The target is a bacterial EndoU nuclease domain-containing protein.

Target sequence: MHNDNGGAPHEKADLIDAKARKHILDGDASGGGHRSGTGMPGKCEFPAGWSDDKIIKAILDVATDPASAVRPGGGGRQVVEGTRGGVDIRVIVEPVSKGGRIVTGFPLNLPRNP

Starting antibody Fv, numbered sequentially along each chain: VH: QVQLVQSGAEVKKPGSSVKVSCKASGGSISDDIISWVRQAPGQGLEWMGWIMPSDGDTNYAQKFQGRVIITADESSNTAYMELNSLKSEDTAVYYCAKEEYEFIRRGGRSSSVLRVIWGQGTMVTVSS VL: DIVLTQTPLSLPVSLGDQASISCRSSQSLNSPLLRYFLHWYLQKPGQSPKLLIYKVSNRASGVPDRFSGSGSGTDFTLKISRVEAEDLGVYFCSQSTFDLAYTFGAGTKLELK

Modelled complex:
């Protein structure tokens, strides 16, 4: 149950809204589509056998882990990287001034679709 | 080895402007944040602003908003800081600083190393 | 802007002493949803500042293990286990988030008694 008091997200799960979840898993007009089997051209997919919940949890875990690698990503965004289950994951986080929600997350060390 | 070399010392009159250059060698400025920081004689460090040269985004300290312009020229690998409407209290050493991030993956872990490279400083003296 | 308050402003020591420098921020730097980066710099007379500690507790390349950083929230500490002559100078804490204004503390001068 989310605590909706009209402000910035208070819990880890609040960092990925329904739009970001759809973008990450299914894709949309701006890209995404990283669930196994989506076939999006040029995209890396998470391993076959990873459920949607496992994908989202891995992304959340990387984004919130203080030990994750972090660098600037332009426009004030943060690029956050970590490894879960042998998968190198990059997470893009909105600027601090905009509440720091997760924009997307995707694997790095897996083959890209043609 | 990345180095930042700044333009030479300047003596300016009140009301004029100064433009300090910061040229990088041994690495590109394109994907890094370049900050400008000043230090008045005997005083602490004062951040003036930054630029991300790859997208041209800038952020200025409120104290300098409207007087400072930070730019970058990727083709010459050089950042610039221009300070307008100079006053005697703008007398300071002006530094550029480049933040370099290196992602390292070892043993199934990702980590980042931060290096910050500083220019040698440029003394700007504002006097009548 | 986030204000960083350093204490003490002057820290007289004898060589071999343990030294401790505090940096307090006007708002929390470790949000569960956001990342703020607290760094420490050392500036020796006539020199540019040098990165010492980044992201609270990580030593920069070439920094001896007698330097350690710790803290969270609003309270951060730099410690030197045994002060050497090369450690004398002014220490600054700083914070950044990549999209907000960076700020520095006022500095702590580490000097001989």
């Amino acid at each position: 149950m989310h605590n909706d008091n009209g402000g910035a997200p208070h819990e880890k799960a609040d960092l990925i809204d329904a739009k970001a979840r759809k973008h990450i898993l299914d894709g949309d007009a701006s890209g995404g589509g990283h669930r196994s089997g989506t076939g999006m051209p040029g995209k890396c997919e998470f391993p076959a056998g990873w459920s949607d919940d496992k994908i989202i949890k891995a992304i959340l875990d990387v984004a919130t882990d203080p030990a994750s690698a972090v660098r600037p990503g332009g426009g004030g965004r943060q690029v956050v990287e970590g490894t879960r289950g042998g998968v190198d994951i990059r997470v893009i986080v909105e600027p601090v001034s905009k509440g720091g929600r997760i924009v997307t997350g995707f694997p790095l060390n897996l083959p890209r679709n043609p | 080895q990345v180095q930042l070399v700044q333009s030479g010392a300047e003596v300016k009159k009140p009301g004029s402007s100064v433009k300090v250059s910061c040229k990088a060698s041994g690495g590109s400025i394109s994907d890094d944040i370049i900050s400008w920081v000043r230090q008045a004689p005997g005083q602490g460090l004062e951040w003036m602003g930054w630029i991300m040269p790859s997208d041209g985004d800038t952020n200025y300290a409120q104290k300098f908003q409207g007087r400072v312009i930070i730019t970058a020229d990727e083709s010459s690998n050089t950042a610039y800081m221009e300070l307008n409407s100079l006053k005697s209290e703008d007398t300071a050493v002006y530094y550029c600083a480049k933040e370099e991030y290196e992602f390292i993956r070892r043993g199934g872990r990702s980590s980042s190393v931060l290096r910050v490279i500083w220019g040698q400083g440029t003394m700007v003296t504002v006097s009548s | 802007d986030i204000v960083l308050t350093q204490t003490p402003l002057s820290l007289p020591v004898s060589l071999g002493d343990q030294a401790s420098i505090s940096c307090r921020s006007s708002q929390s730097l470790n949000s569960p949803l956001l990342r703020y980066f607290l760094h420490w710099y050392l500036q020796k007379p006539g020199q540019s500042p040098k990165l010492l500690i980044y992201k609270v507790s990580n030593r920069a390349s070439g920094v001896p293990d007698r330097f350690s950083g710790s803290g969270s929230g609003t309270d951060f500490t730099l410690k030197i286990s045994r002060v050497e002559a090369e450690d004398l100078g002014v220490y600054f804490c700083s914070q950044s988030t990549f999209d907000l204004a960076y700020t520095f503390g006022a500095g702590t001068k580490l000097e001989l008694k």

Nothing here is measured; all structures and outcomes are computational predictions.

The first variant pairs light-chain L33Y with light-chain D99V and likely disfavors complex formation. In the starting design, light-chain L33 rests against target L15, while light-chain D99 touches target P95 and V96 and hydrogen-bonds to target V96 and S97. A valine side chain cannot make those bonds, a plausible cost, but the variant has no reliable pose and neither change is tested alone. The starting design remains the running best.

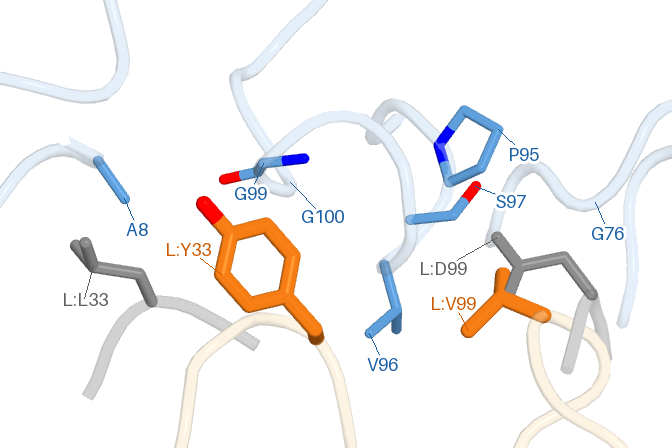
Light-chain L33Y and D99V laid onto the earlier pose near target A8 and P95–S97, with old side chains gray, new ones orange and target residues blue. Dashes in these pictures mark polar contacts in a single prediction; the description keeps to bonds found in a majority of the models.

Heavy-chain S112Y is classified as affinity-reducing in the prediction. The serine touches target A69 and hydrogen-bonds to the backbone of target V70. Tyrosine trades that bond for bonds to target R71 and E81, but heavy-chain F103 loses contact with target A69, V70 and R71. The new ring appears to crowd out a neighbor that already fills this space.

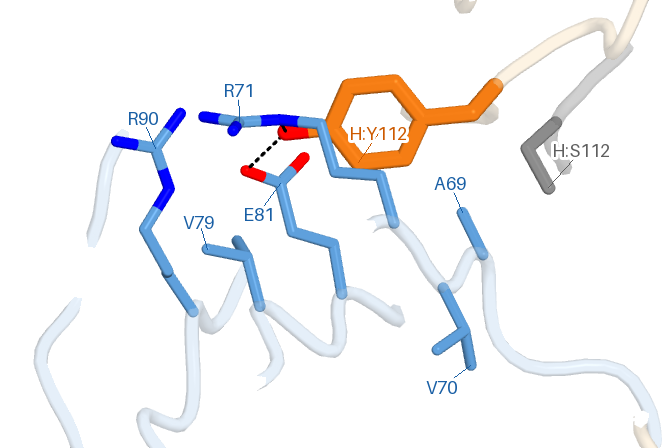
Heavy-chain S112Y beside target A69, V70, R71 and E81.

The binder with heavy-chain Y101V and S110D is a weaker predicted hit than the running best. Heavy-chain Y101 lies against target R71 and P72, and heavy-chain S110 against target E81 and G82. The variant cannot be placed with confidence, so the reasons are inferred: valine may be too short to replace the ring, and aspartate brings negative charge close to target E81.

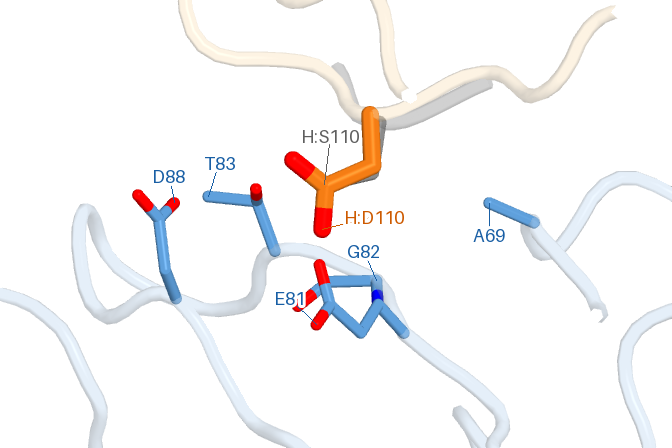
Heavy-chain S110D laid onto the earlier pose near target E81, G82 and D88.

Heavy-chain F103L likely leaves complex formation about the same. Phenylalanine spans target A69, V70, R71 and E81, whereas leucine reaches only A69 and E81. Elsewhere, light-chain L33 picks up target E11. A smaller hydrophobic side chain seems adequate here, but the change is not kept.

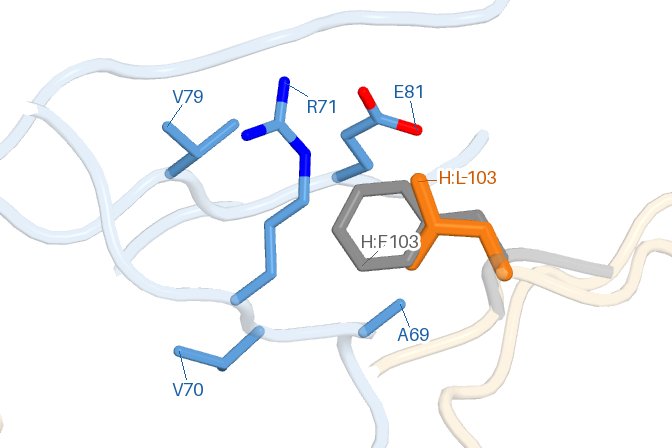
Heavy-chain F103L with target A69, V70, R71 and E81.

The variant combining heavy-chain D57L and R105Y with light-chain Y36L is predicted to be strongly affinity-reducing. In the running best, heavy-chain D57 hydrogen-bonds to the backbone of target G75, heavy-chain R105 forms salt bridges with target E81 and D88, and light-chain Y36 touches target V96. No dependable pose emerges for the variant. Removing the positive charge that faces the acidic pair is a reasonable suspect, though this result cannot separate the three changes.

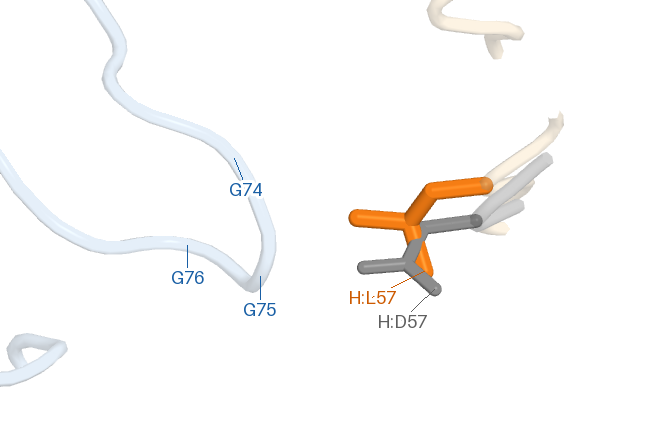
Heavy-chain D57L laid onto the earlier pose near target G74, G75 and G76.

With light-chain Y36L alone, the binder is a stronger predicted hit than the running best. Leucine gives up the tyrosine's contact with target V96 and makes no lasting contact of its own. Nearby, however, light-chain P32 now meets target L15 and T64, and light-chain L33 meets target A63, while heavy-chain S110 loses target G82. The smaller residue may let CDR-L1 settle closer to the target's helices. The change is carried forward.

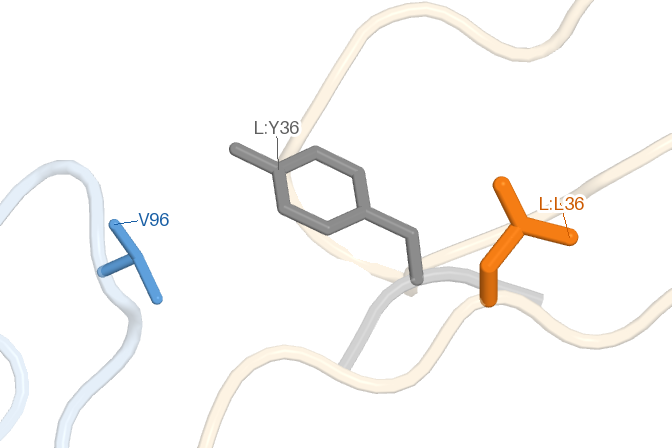
Light-chain Y36L and target V96.

Heavy-chain I33V and S112D together with light-chain R35F likely disfavor complex formation. Heavy-chain V33 still touches target P72. Heavy-chain D112 stays on target A69 but loses the bond to the target V70 backbone. Light-chain F35 exchanges the arginine's hydrogen bonds to the backbone of target A63 and D65 for nonpolar contact with target A63, V70 and V80, and light-chain P32 leaves target L15. The added packing may not repay the lost bonds, but no single change can be blamed.

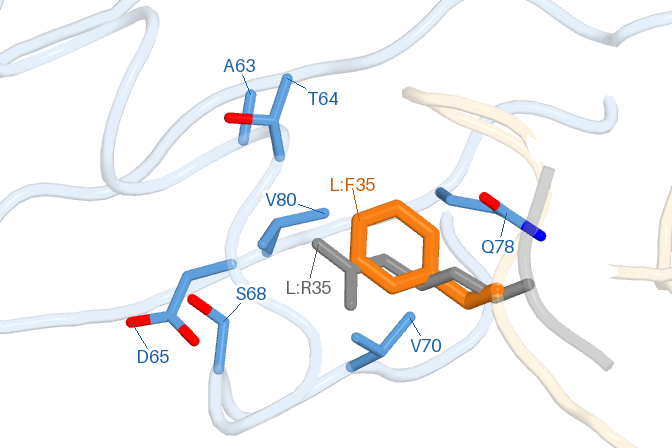
Light-chain R35F among target A63, D65, V70 and V80.

For light-chain L34I, the computed classification is affinity-neutral. Both isomers lie against target V96, which suggests that this hydrophobic contact tolerates a shift in branching. The running best keeps its leucine.

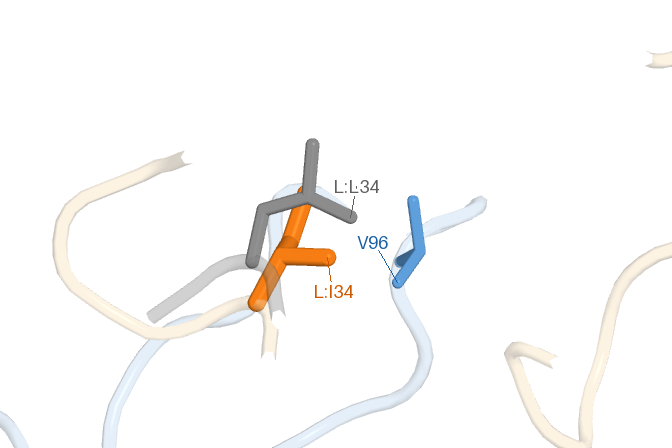
Light-chain L34I beside target V96.

The binder with heavy-chain M52L and S110R is modelled as a stronger hit than the running best. Where the serine touches only target E81, heavy-chain R110 forms a salt bridge with it and extends over target G82 and D88. Heavy-chain R105 gives up its own bridge to target E81. Heavy-chain L52 only grazes target G73 and G74, whereas methionine sits against target P72 and G73. A long cation on the acidic patch looks like the source of the gain, although it is not isolated. Both changes are carried forward.

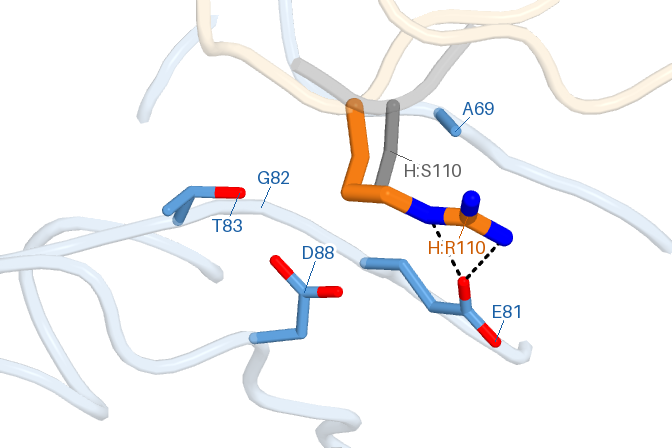
Heavy-chain S110R with target E81, G82 and D88.

Heavy-chain S112A with light-chain P32V and R35V likely disfavors complex formation. Heavy-chain A112 keeps target A69 but cannot bond to the target V70 backbone. Light-chain V32 holds target T64 and loses target L15, and light-chain V35 has no stable contact to replace the arginine's bond to the target A63 backbone. A loosened CDR-L1 could explain the result, in keeping with the earlier variant that replaces light-chain R35.

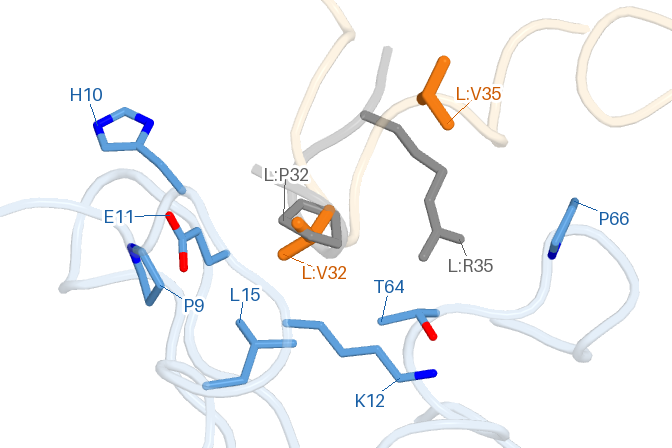
Light-chain P32V and R35V near target L15, T64 and P66.

The combination of heavy-chain D55Q and R110Y with light-chain D99Q is computed to be strongly affinity-reducing. Heavy-chain D55 only brushes target G74 and G75, so it seems to have little to lose. The other changes remove the heavy-chain R110 salt bridge to target E81 and alter the light-chain aspartate that bonds to target V96 and S97. Disturbing both polar sites may account for the large drop, but the variant's pose is too uncertain to show it.

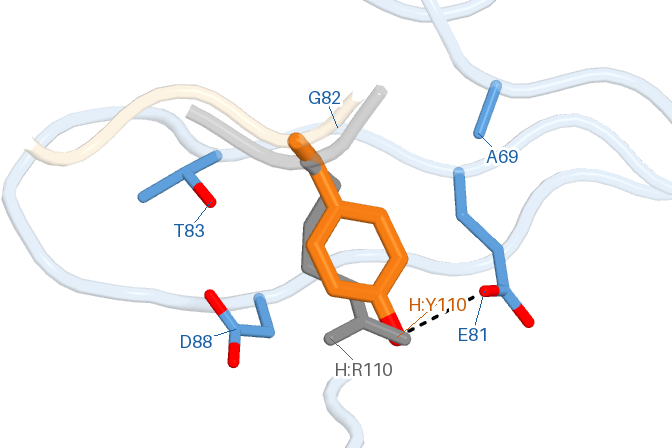
Heavy-chain R110Y near target E81, G82 and D88.

With heavy-chain L52Y, D57L and S112A, the binder is expected to be a stronger hit than the running best. Heavy-chain Y52 lies against target G73 and G74, which leucine hardly reaches, and heavy-chain L57 trades a backbone hydrogen bond for packing against target G75. Glycines leave their backbone exposed, which may suit a ring and a nonpolar neighbor. Heavy-chain A112 again keeps only target A69. Elsewhere, target R71 gains a hydrogen bond with the heavy-chain D31 backbone and a salt bridge with heavy-chain D32.

All three changes are carried forward, with the credit undivided. Heavy-chain D57L and S112A each also appear in a variant that fares worse, so a poor combination does not rule out its members.

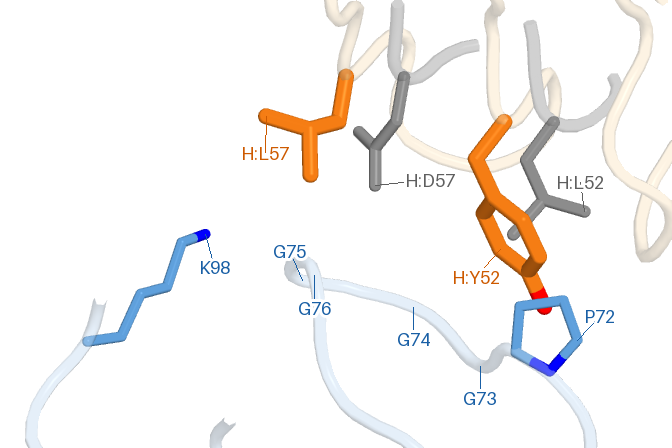
Heavy-chain D57L and L52Y along target G73, G74 and G75.

Heavy-chain R105H likely has little effect on complex formation. The arginine's salt bridge to target D88 becomes a hydrogen bond from histidine. With heavy-chain R110 now supplying charge to this patch, a polar partner may be enough. The running best is unchanged.

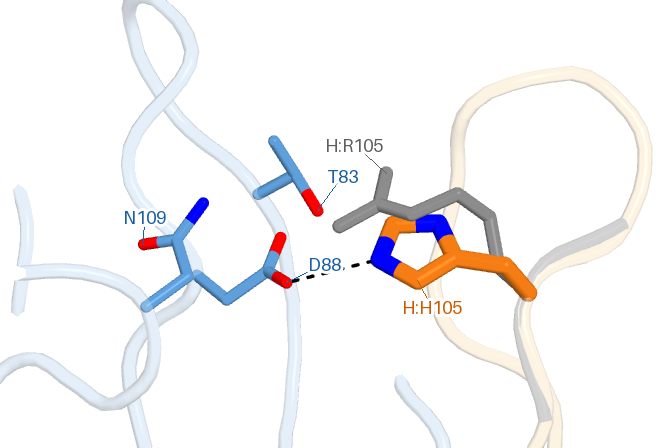
Heavy-chain R105H with target T83, D88 and N109.

Heavy-chain F103W with light-chain F98E has a predicted classification of strongly affinity-reducing. Tryptophan keeps the phenylalanine's contacts except target V70. Light-chain E98 abandons target R71, P72 and Q78 and touches target V96 instead, while light-chain P32 loses target T64 and light-chain D99 loses target P95. Swapping a well-packed ring for a charge seems the larger disruption, although the bulk of tryptophan may contribute. Neither change is kept.

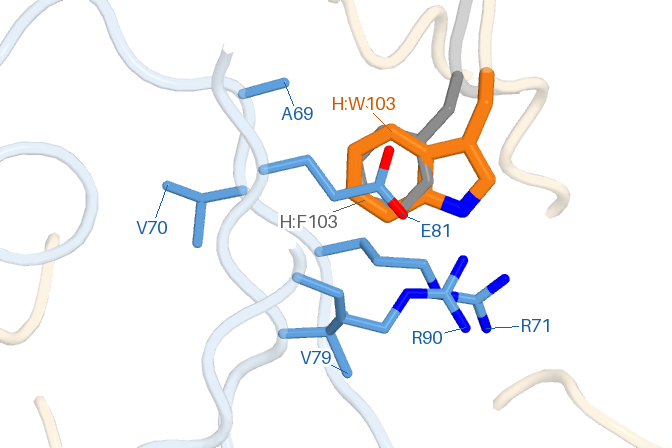
Heavy-chain F103W among target A69, V70, R71, V79 and E81.

The overall best design carries heavy-chain M52Y, D57L, S110R and S112A and light-chain Y36L, and is predicted to be far better than the start.

Final sequence: VH: QVQLVQSGAEVKKPGSSVKVSCKASGGSISDDIISWVRQAPGQGLEWMGWIYPSDGLTNYAQKFQGRVIITADESSNTAYMELNSLKSEDTAVYYCAKEEYEFIRRGGRRSAVLRVIWGQGTMVTVSS VL: DIVLTQTPLSLPVSLGDQASISCRSSQSLNSPLLRLFLHWYLQKPGQSPKLLIYKVSNRASGVPDRFSGSGSGTDFTLKISRVEAEDLGVYFCSQSTFDLAYTFGAGTKLELK

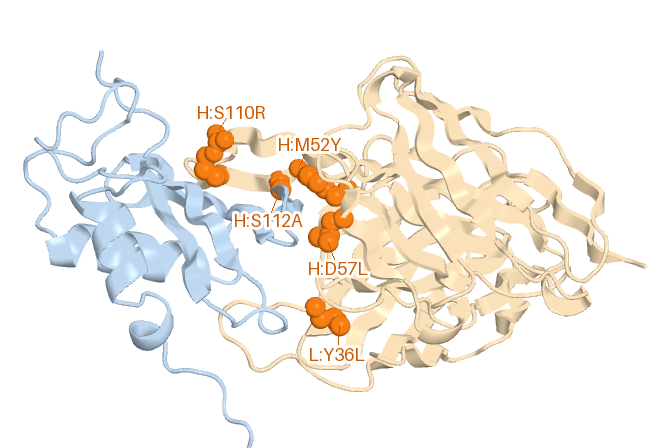
The final complex, with the target pale blue, the binder pale orange and side chains that differ from the start as orange spheres.

Against this target, the predictions favor hydrophobic cover over target A69–P72, supplied by heavy-chain Y101 and F103 and light-chain F98, with leucine tolerated at heavy-chain 103. At acidic target E81 and D88 they favor arginine at heavy-chain 110, backed by arginine or histidine at heavy-chain 105. Tyrosine and leucine at heavy-chain 52 and 57 appear to suit target G73–G75. The light chain fares best with leucine rather than tyrosine at 36, and with R35 and D99 kept for hydrogen bonds to the target backbone.

Heavy-chain 112 is best left small, as serine or alanine, since tyrosine there adds contacts yet lowers predicted affinity. The other cautions rest on combined changes and are less certain: avoid aspartate or tyrosine at heavy-chain 110, glutamate at light-chain 98, and replacing light-chain R35 or D99.